# Designing a minibinder against Dipeptidase E

Our target is Dipeptidase E from Bacillales.

Target sequence: MIRYLFSKIDCLLEFENGLKETLNKDFKTNKIVFIPSTPDEHLKTRKYTTEILDYFRKVDVVFRDSVILYSEVENEVMRKELESADAICLMGGDTLQQYDFIKKNDLQITLKNCKGVIVGISAGAINMCKTAVLTQIHEVDQNYVYSGFNLVDITVEVHFERGNKVQEETVLDVAKNMDHFYCIADSSAIRFDDENKMRLFGDGIYKVSSHGFMQG

Starting binder: MALRKKFKNLLLSINEEYFPNGEFEDPEEILRLVKEYAPEFEDSGKALVRYIERTKRKKFTEEVIEDYFY

Backbone model:
């Protein structure tokens, strides 16, 4: 499966380094399924699915059907929708609530068997990792390391601001004991192809090591 | 409390007090207020200004704040 990790979807990203052309080639356009981070908040979820669909439209990807996995959707329906999807989007927002929602509904195997494209945005990108990290920058007051859904074999920090000393120190502290840690700025994205080859879009991707941040 | 949540709460307070209709002439006005009330968030304030300029937002509203942190 093809996998995309976004920090944030906005208009500037659509024009950098061939991302528009790559997105246009990667997606079959019959159906997209959204996994929200707050599946009980219908209006908020619908607002952001509309914004995500608007972004795809700007890159000439127009889905014929879109499905949102709200909390009241029956589990069997969730699996069938995901199994037939051309694209699955793990939305941004509350990272651990999304994690718990996917686990509660036993969707992790269905995600792993996806034949289409998986897109993770912010919280969704974190949950795609094998080793996931929530830094104390985000939703928690201490760095929290957990097992993600293992759709990619990297760990990511999202909403990365190069030059933000507090965030940089936080990331260096948690990443010192890890391999394959990447920071993604809001203007940048990471793509993995079917052969697990990584491609970077934008100039805001940094690989982290004990020696600091290396632009990649 | 997570640092981004603290920053978000600061922005919501600034929005309510100084931008009740969301109108601003220069996004640097928002950064000045961030620096005045919580100088530890200066770098985060600069990133917010870049976001507002990049996305061409004409107002600073609660919706824009929610969008920034999404």
């Amino acid at each position: 499966m093809i996998r995309y990790l976004f920090s944030k979807i906005d208009c500037l990203l659509e024009f950098e380094n061939g991302l528009k052309e790559t997105l246009n080639k990667d997606f079959k356009t019959n159906k997209i399924v959204f996994i929200p981070s707050t599946p009980d908040e219908h209006l908020k979820t619908r607002k952001y699915t509309t914004e995500i669909l608007d972004y795809f439209r700007k890159v000439d990807v127009v889905f014929r059907d879109s499905v949102i996995l709200y909390s009241e959707v029956e589990n069997e329906v969730m699996r069938k929708e995901l199994e037939s999807a051309d694209a699955i989007c793990l939305m941004g927002g509350d990272t651990l609530q999304q994690y718990d929602f996917i686990k509660k509904n036993d969707l992790q195997i269905t995600l792993k068997n996806c034949k289409g494209v998986i897109v993770g945005i912010s919280a969704g990108a974190i949950n795609m990792c094998k080793t996931a990290v929530l830094t104390q920058i985000h939703e928690v007051d201490q760095n929290y390391v957990y097992s993600g859904f293992n759709l990619v074999d990297i760990t990511v920090e999202v909403h990365f601001e190069r030059g933000n000393k507090v965030q940089e120190e936080t990331v260096l502290d948690v990443a010192k004991n890890m391999d394959h840690f990447y920071c993604i700025a809001d203007s940048s994205a990471i793509r993995f192809d079917d052969e697990n080859k990584m491609r970077l879009f934008g100039d805001g991707i940094y690989k982290v090591s004990s020696h600091g941040f290396m632009q990649g | 409390m997570a640092l981004r949540k603290k920053f978000k709460n600061l922005l919501l307070s600034i929005n309510e007090e100084y931008f009740p209709n969301g109108e601003f002439e220069d996004p640097e006005e928002i950064l000045r207020l961030v620096k005045e009330y919580a100088p530890e968030f200066e770098d985060s304030g600069k990133a917010l200004v870049r976001y507002i300029e990049r996305t061409k937002r004409k107002k600073f509203t609660e919706e824009v704040i929610e969008d920034y942190f999404y």

Every structure and binding outcome we discuss comes from a predictive model, and none is measured.

## 1. Leu3 to Trp, Thr55 to Ser

We begin with two swaps in the binder. Leu3, in helix 1, rests against the target's Ile137 and shares a backbone hydrogen bond with Gln136. Thr55, in helix 3, just grazes the target's Asp10.

The mutant is predicted to bind better and becomes the parent sequence, the design we build on. Trp3 trades leucine's contacts for packing against the target's Val166, and Ser55 brushes the target's Leu12. The larger ring may reach a useful hydrophobic patch, but we cannot credit either swap alone.

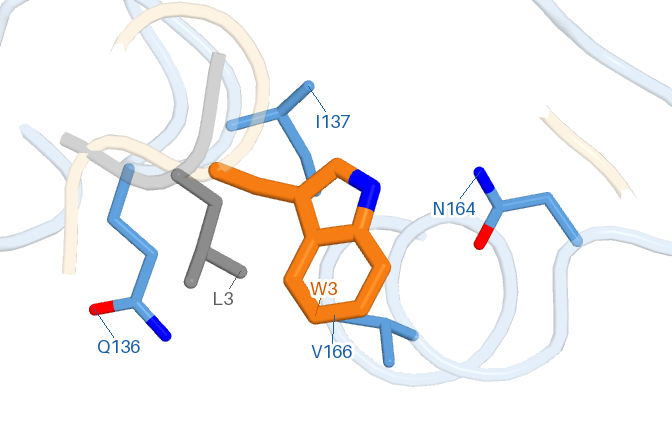
Leu3 to Trp near the target's Gln136, Ile137 and Val166, with the old side chain gray, the new one orange and target residues blue. In every panel, a dashed line is a polar contact in that particular model; the description keeps to bonds found in a majority of the models.

## 2. Glu66 to Ile, Asp67 to Phe

Now to helix 4, where Glu66 only skims the target's Tyr48. Asp67 forms a salt bridge with the target's Lys47 and hydrogen bonds to its Tyr48 and Lys8, but lies near the like-charged Glu51.

Together, these swaps are predicted to weaken binding greatly. Phe67 lies against the target's Lys8, Tyr48 and Glu51, while the binder's Tyr68 and Tyr70 lose their backbone bonds to Lys8. The packing probably cannot repay the lost polar contacts, though Ile66 may contribute too.

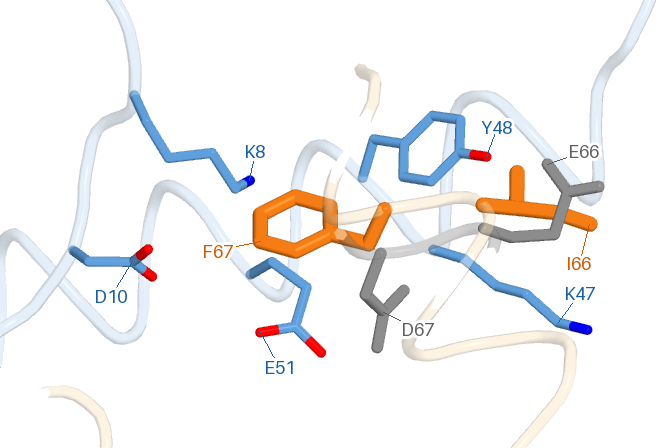
Glu66 to Ile and Asp67 to Phe, with the target's Lys8, Lys47, Tyr48 and Glu51.

## 3. Ala2 to Ile

Ala2, in the binder's opening loop, lightly touches the target's Gln136, Ile137, His138 and Val140. What happens if we enlarge it?

The mutant underperforms in silico. Ile2 keeps only a faint contact with the target's Gln136, suggesting that a branched side chain fits poorly against this loop.

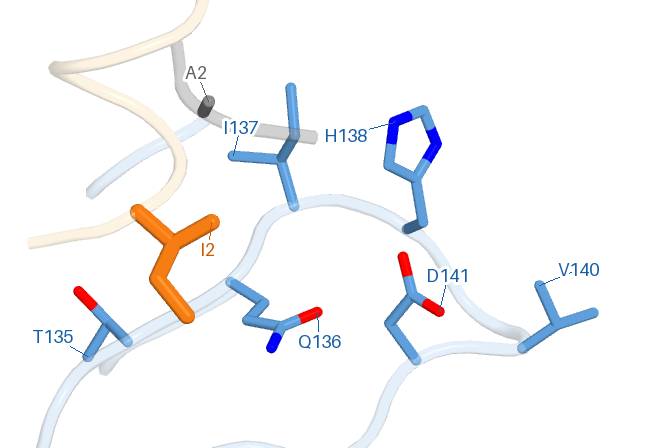
Ala2 to Ile beside the target's Gln136, Ile137, His138 and Val140.

## 4. Ser44 to Pro

Ser44 sits in helix 3, just within reach of the target's Glu161 and Asn164.

With proline, the binder is predicted to bind far worse. It cannot be placed reliably, so we have no new contacts to read. Proline lacks a backbone amide hydrogen and may disrupt the helix.

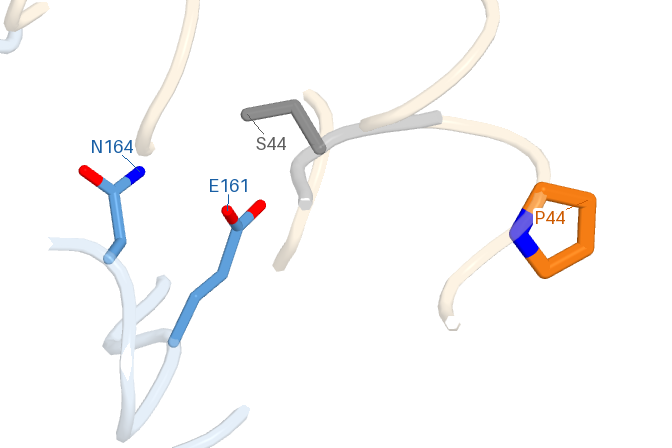
Ser44 to Pro, overlaid on the parent's pose, with the target's Glu161 and Asn164.

## 5. Ser44 to Asp

The same serine, with its glancing contacts to the target's Glu161 and Asn164, now becomes an acid.

This swap is predicted to strengthen binding, and it joins the parent sequence. Asp44 hydrogen bonds to the target's Asn164, plausibly because a carboxylate is a good acceptor for an amide. Farther away, the binder's Met1 and Trp3 gain backbone bonds to the target's Gln136, and Arg4 settles against the target's His138, so some benefit may be indirect.

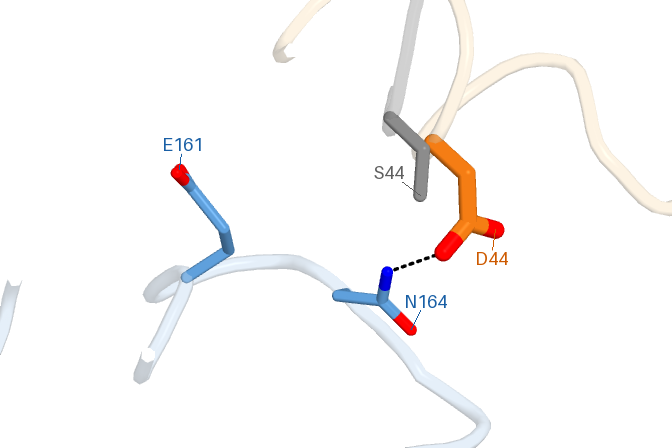
Ser44 to Asp, with the target's Glu161 and Asn164.

## 6. Arg50 to Ile

Farther along helix 3, Arg50 makes a salt bridge with the target's Glu161.

Isoleucine underperforms badly in silico, and the model finds no dependable placement for the binder. A short hydrophobic side chain cannot pair with glutamate, which is the likely cost.

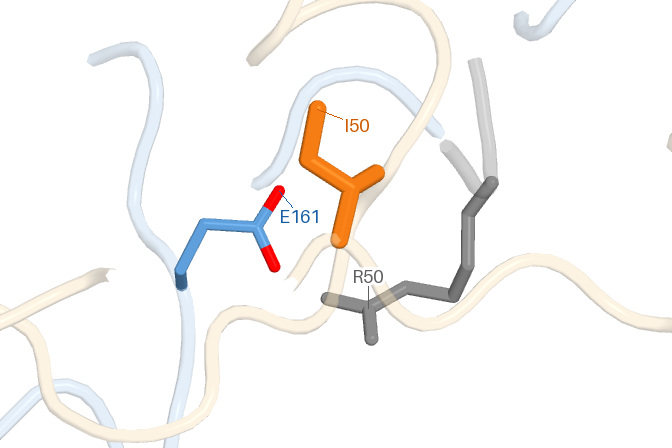
Arg50 to Ile, overlaid on the parent's pose, with the target's Glu161.

## 7. Lys8 to Arg, Tyr70 to Leu

The binder's own Lys8, in helix 1, has no lasting contact with the target. Its terminal Tyr70 nestles against the target's Lys44, Tyr48 and Gly92, hydrogen bonds to the Gly92 backbone, and uses its own backbone to hold the target's Lys8.

The pair is predicted to bind much worse. Arg8 finds no steady partner, and Leu70 retains only the target's Lys8 and Tyr48. The binder's Met1 and Asp67 also lose hydrogen bonds. We can suspect the missing ring and hydroxyl, although that swap is not isolated.

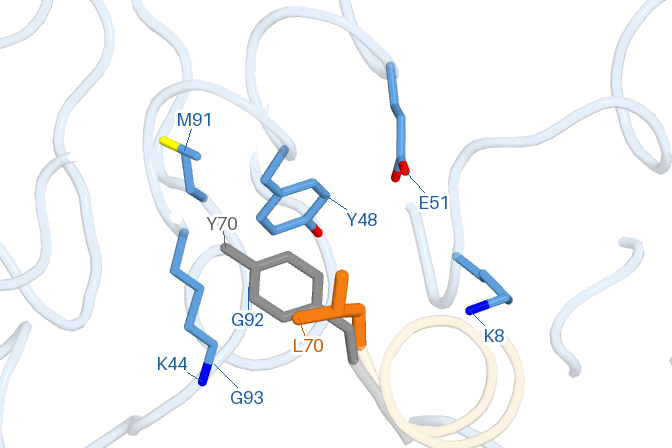
Tyr70 to Leu among the target's Lys8, Lys44, Tyr48 and Gly92.

## 8. Arg4 to Phe, Ser55 to Glu

Arg4, in helix 1, lies along the target's Ile137, His138 and His159, with a backbone bond to Ile137. Ser55 rests on the target's Cys11.

Here the predicted binding weakens sharply. Phe4 keeps the other contacts but loses the target's His159. Glu55 bonds to the backbone of the target's Leu12, yet brings its negative charge close to Asp10. Repulsion, the loss of arginine, or both could be responsible.

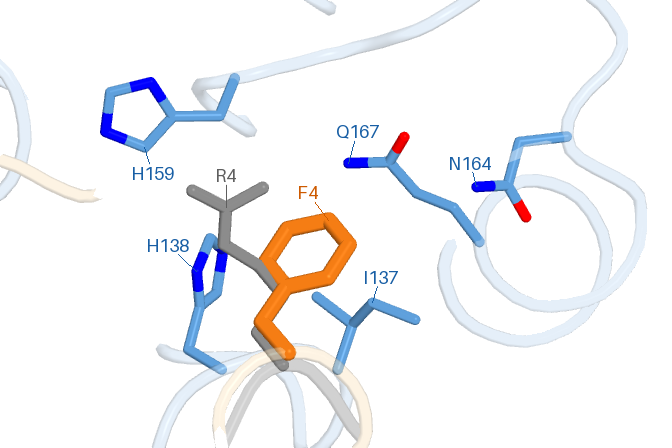
Arg4 to Phe, with the target's Ile137, His138 and His159.

## 9. Ala2 to Ser

Back to Ala2, which in the present parent sequence pairs backbone to backbone with the target's Gln136 and Val140. Serine adds just a hydroxyl.

The mutant is predicted to bind far worse. Ser2 bonds instead to the backbone of the target's His138 and leans on Glu139 and Val140, while the binder's Met1 lets go of the target's Gln136 and Asp141. The hydroxyl seems to draw the chain end out of its backbone pairing.

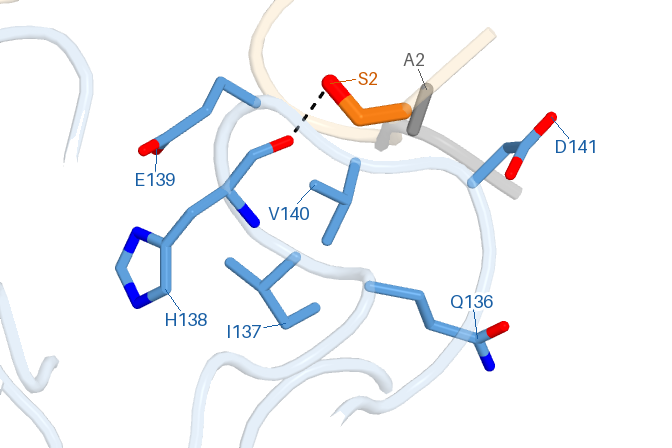
Ala2 to Ser along the target's Gln136 through Asp141.

## 10. Lys5 to Ala, Lys8 to Gly

Both lysines belong to the binder's helix 1. Lys5 grazes the target's His138 and Glu139, and Lys8 has no consistent partner.

In silico, this mutant underperforms by a wide margin, and its position on the target is uncertain. Such sparse contacts do not explain the drop. Glycine may loosen the helix, or the lost positive charge may matter.

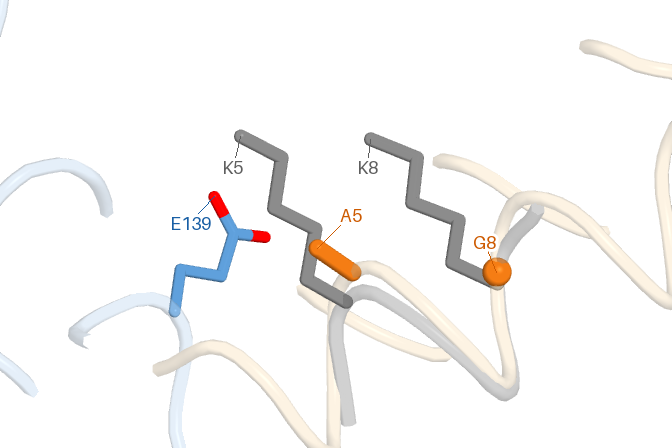
Lys5 to Ala and Lys8 to Gly, overlaid on the parent's pose, with the target's Glu139.

## 11. Asp67 to Ile

This time Asp67 changes alone. Recall that its side chain engages the target's Lys47 and Tyr48, close to Glu51.

The swap is predicted to weaken binding. Ile67 keeps the backbone bond to the target's Lys8 and touches Glu51, but the salt bridge and the bond to Tyr48 disappear. As with phenylalanine, removing the acid appears to cost more than relieving its repulsion gains.

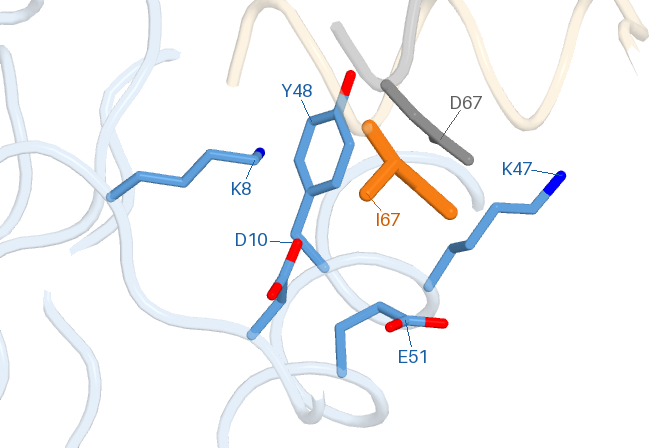
Asp67 to Ile, with the target's Lys8, Lys47, Tyr48 and Glu51.

## 12. Ala2 to Thr, Tyr70 to Leu

Now both ends of the binder change. Ala2 pairs with the target's Gln136 and Val140, while Tyr70 meets the target's Lys8, Lys44, Tyr48 and Gly92.

The result is predicted to bind much worse, with no trustworthy arrangement to inspect. Earlier mutants make both swaps suspect, and we cannot divide the effect between them.

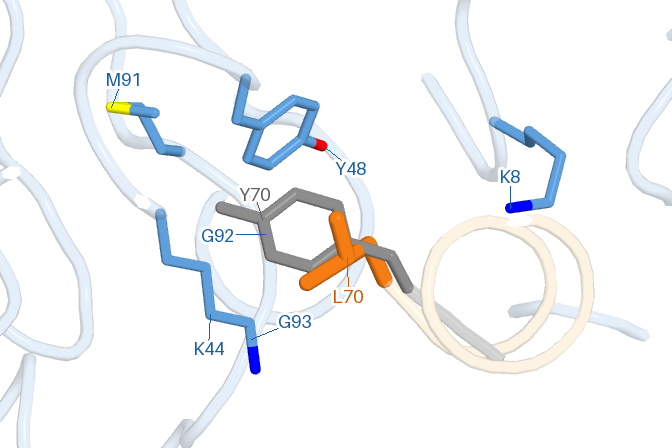
Tyr70 to Leu, with the target's Lys8, Lys44, Tyr48 and Gly92.

## 13. Ala2 to Ser, Lys6 to Arg

Serine again replaces Ala2, backbone partner of the target's Gln136 and Val140. Alongside it changes Lys6, a helix 1 residue without a stable target contact.

This combination is predicted to weaken binding severely. Ser2 again shifts to the target's His138, the binder's Met1 loses the same contacts, and Arg6 engages nothing steadily. Serine alone could account for this.

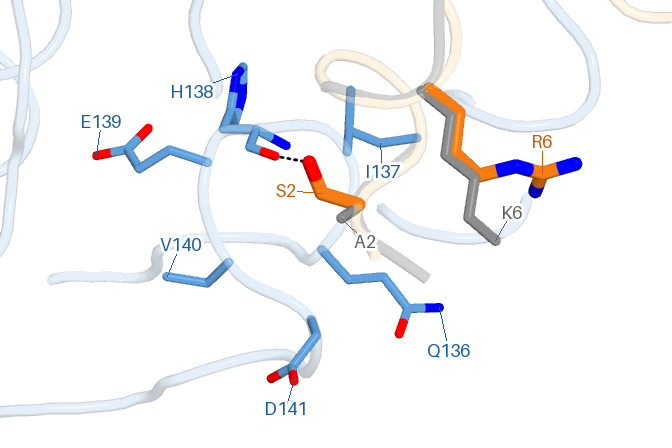
Ala2 to Ser and Lys6 to Arg, with the target's Gln136 through Asp141.

## 14. Tyr68 to Phe

In the parent sequence, Tyr68 of helix 4 holds the target's Lys8 through its backbone. What does removing its hydroxyl do?

The mutant outperforms the parent sequence in silico, so we carry it forward. Phe68 keeps that bond. Elsewhere, the binder's Arg4 gains hydrogen bonds to the backbones of the target's His138 and His159, and Tyr70 reaches the target's Gly93. The local contacts offer no explanation, though the binder may be seated a little differently.

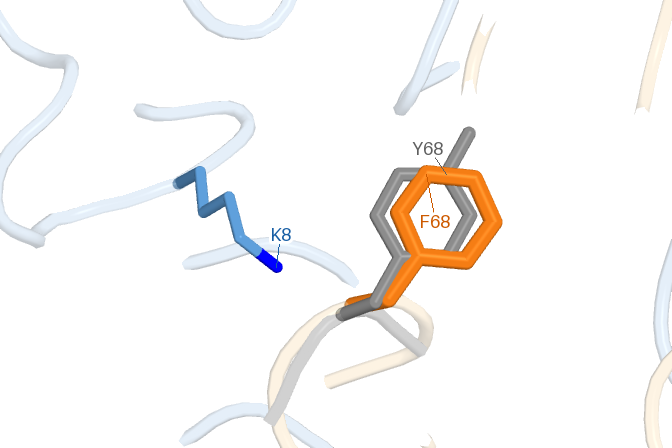
Tyr68 to Phe beside the target's Lys8.

## 15. Arg4 to Tyr

Arg4 now lies against the target's Ile137 and His138 and pairs with their backbones. Its side chain hydrogen bonds to the target's Gln167 and the backbone of His159.

With tyrosine, the design is predicted to bind far worse, and no reliable complex emerges. Considering phenylalanine as well, we infer that a rigid ring cannot reproduce arginine's reach and hydrogen bonding.

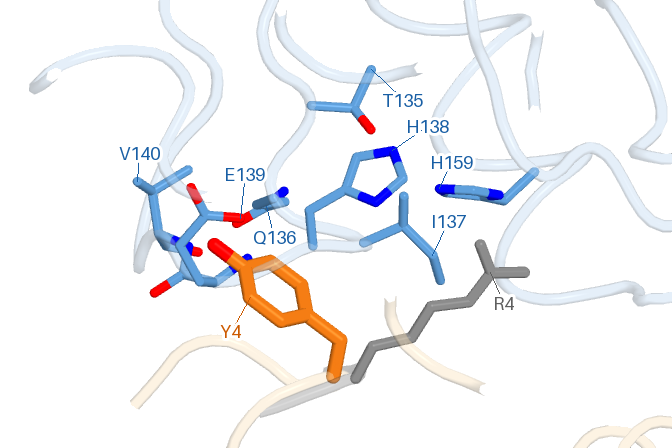
Arg4 to Tyr, overlaid on the parent's pose, with the target's Ile137, His138 and His159.

## What this target wants from a binder

The best design is mutant 14, carrying Trp3, Asp44, Ser55 and Phe68. It is predicted to bind far better than the starting binder.

Final sequence: MAWRKKFKNLLLSINEEYFPNGEFEDPEEILRLVKEYAPEFEDDGKALVRYIERSKRKKFTEEVIEDFFY

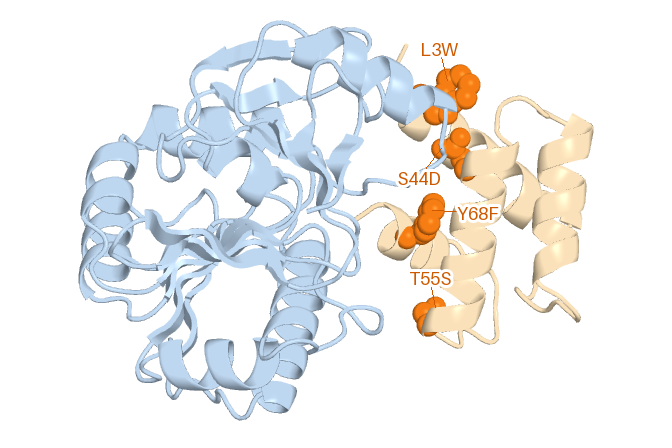
The final complex, with the target pale blue, the binder pale orange and side chains that differ from the start as orange spheres.

The predictions favor a binder whose first residues pair, backbone to backbone, with the target's loop from Gln136 to Asp141. They prefer a small alanine at position 2 over serine or isoleucine, and a long, hydrogen-donating arginine at 4 over an aromatic ring. Trp3 covers the target's Ile137 and Val166, though its benefit cannot be separated from that of Ser55.

Along helix 3, they favor an acceptor, Asp44, facing the target's Asn164, and a positive Arg50 facing its Glu161. Toward the binder's far end, they favor an acid at 67 for the target's Lys47 and Tyr48, phenylalanine at 68, and probably tyrosine at 70 to reach the target's Gly92.

They argue against trading salt bridges for hydrophobic side chains, and against proline at binder position 44. More tentatively, since these swaps come in pairs, they discourage an acid at 55 and replacing the binder's Lys5 and Lys8 with alanine and glycine.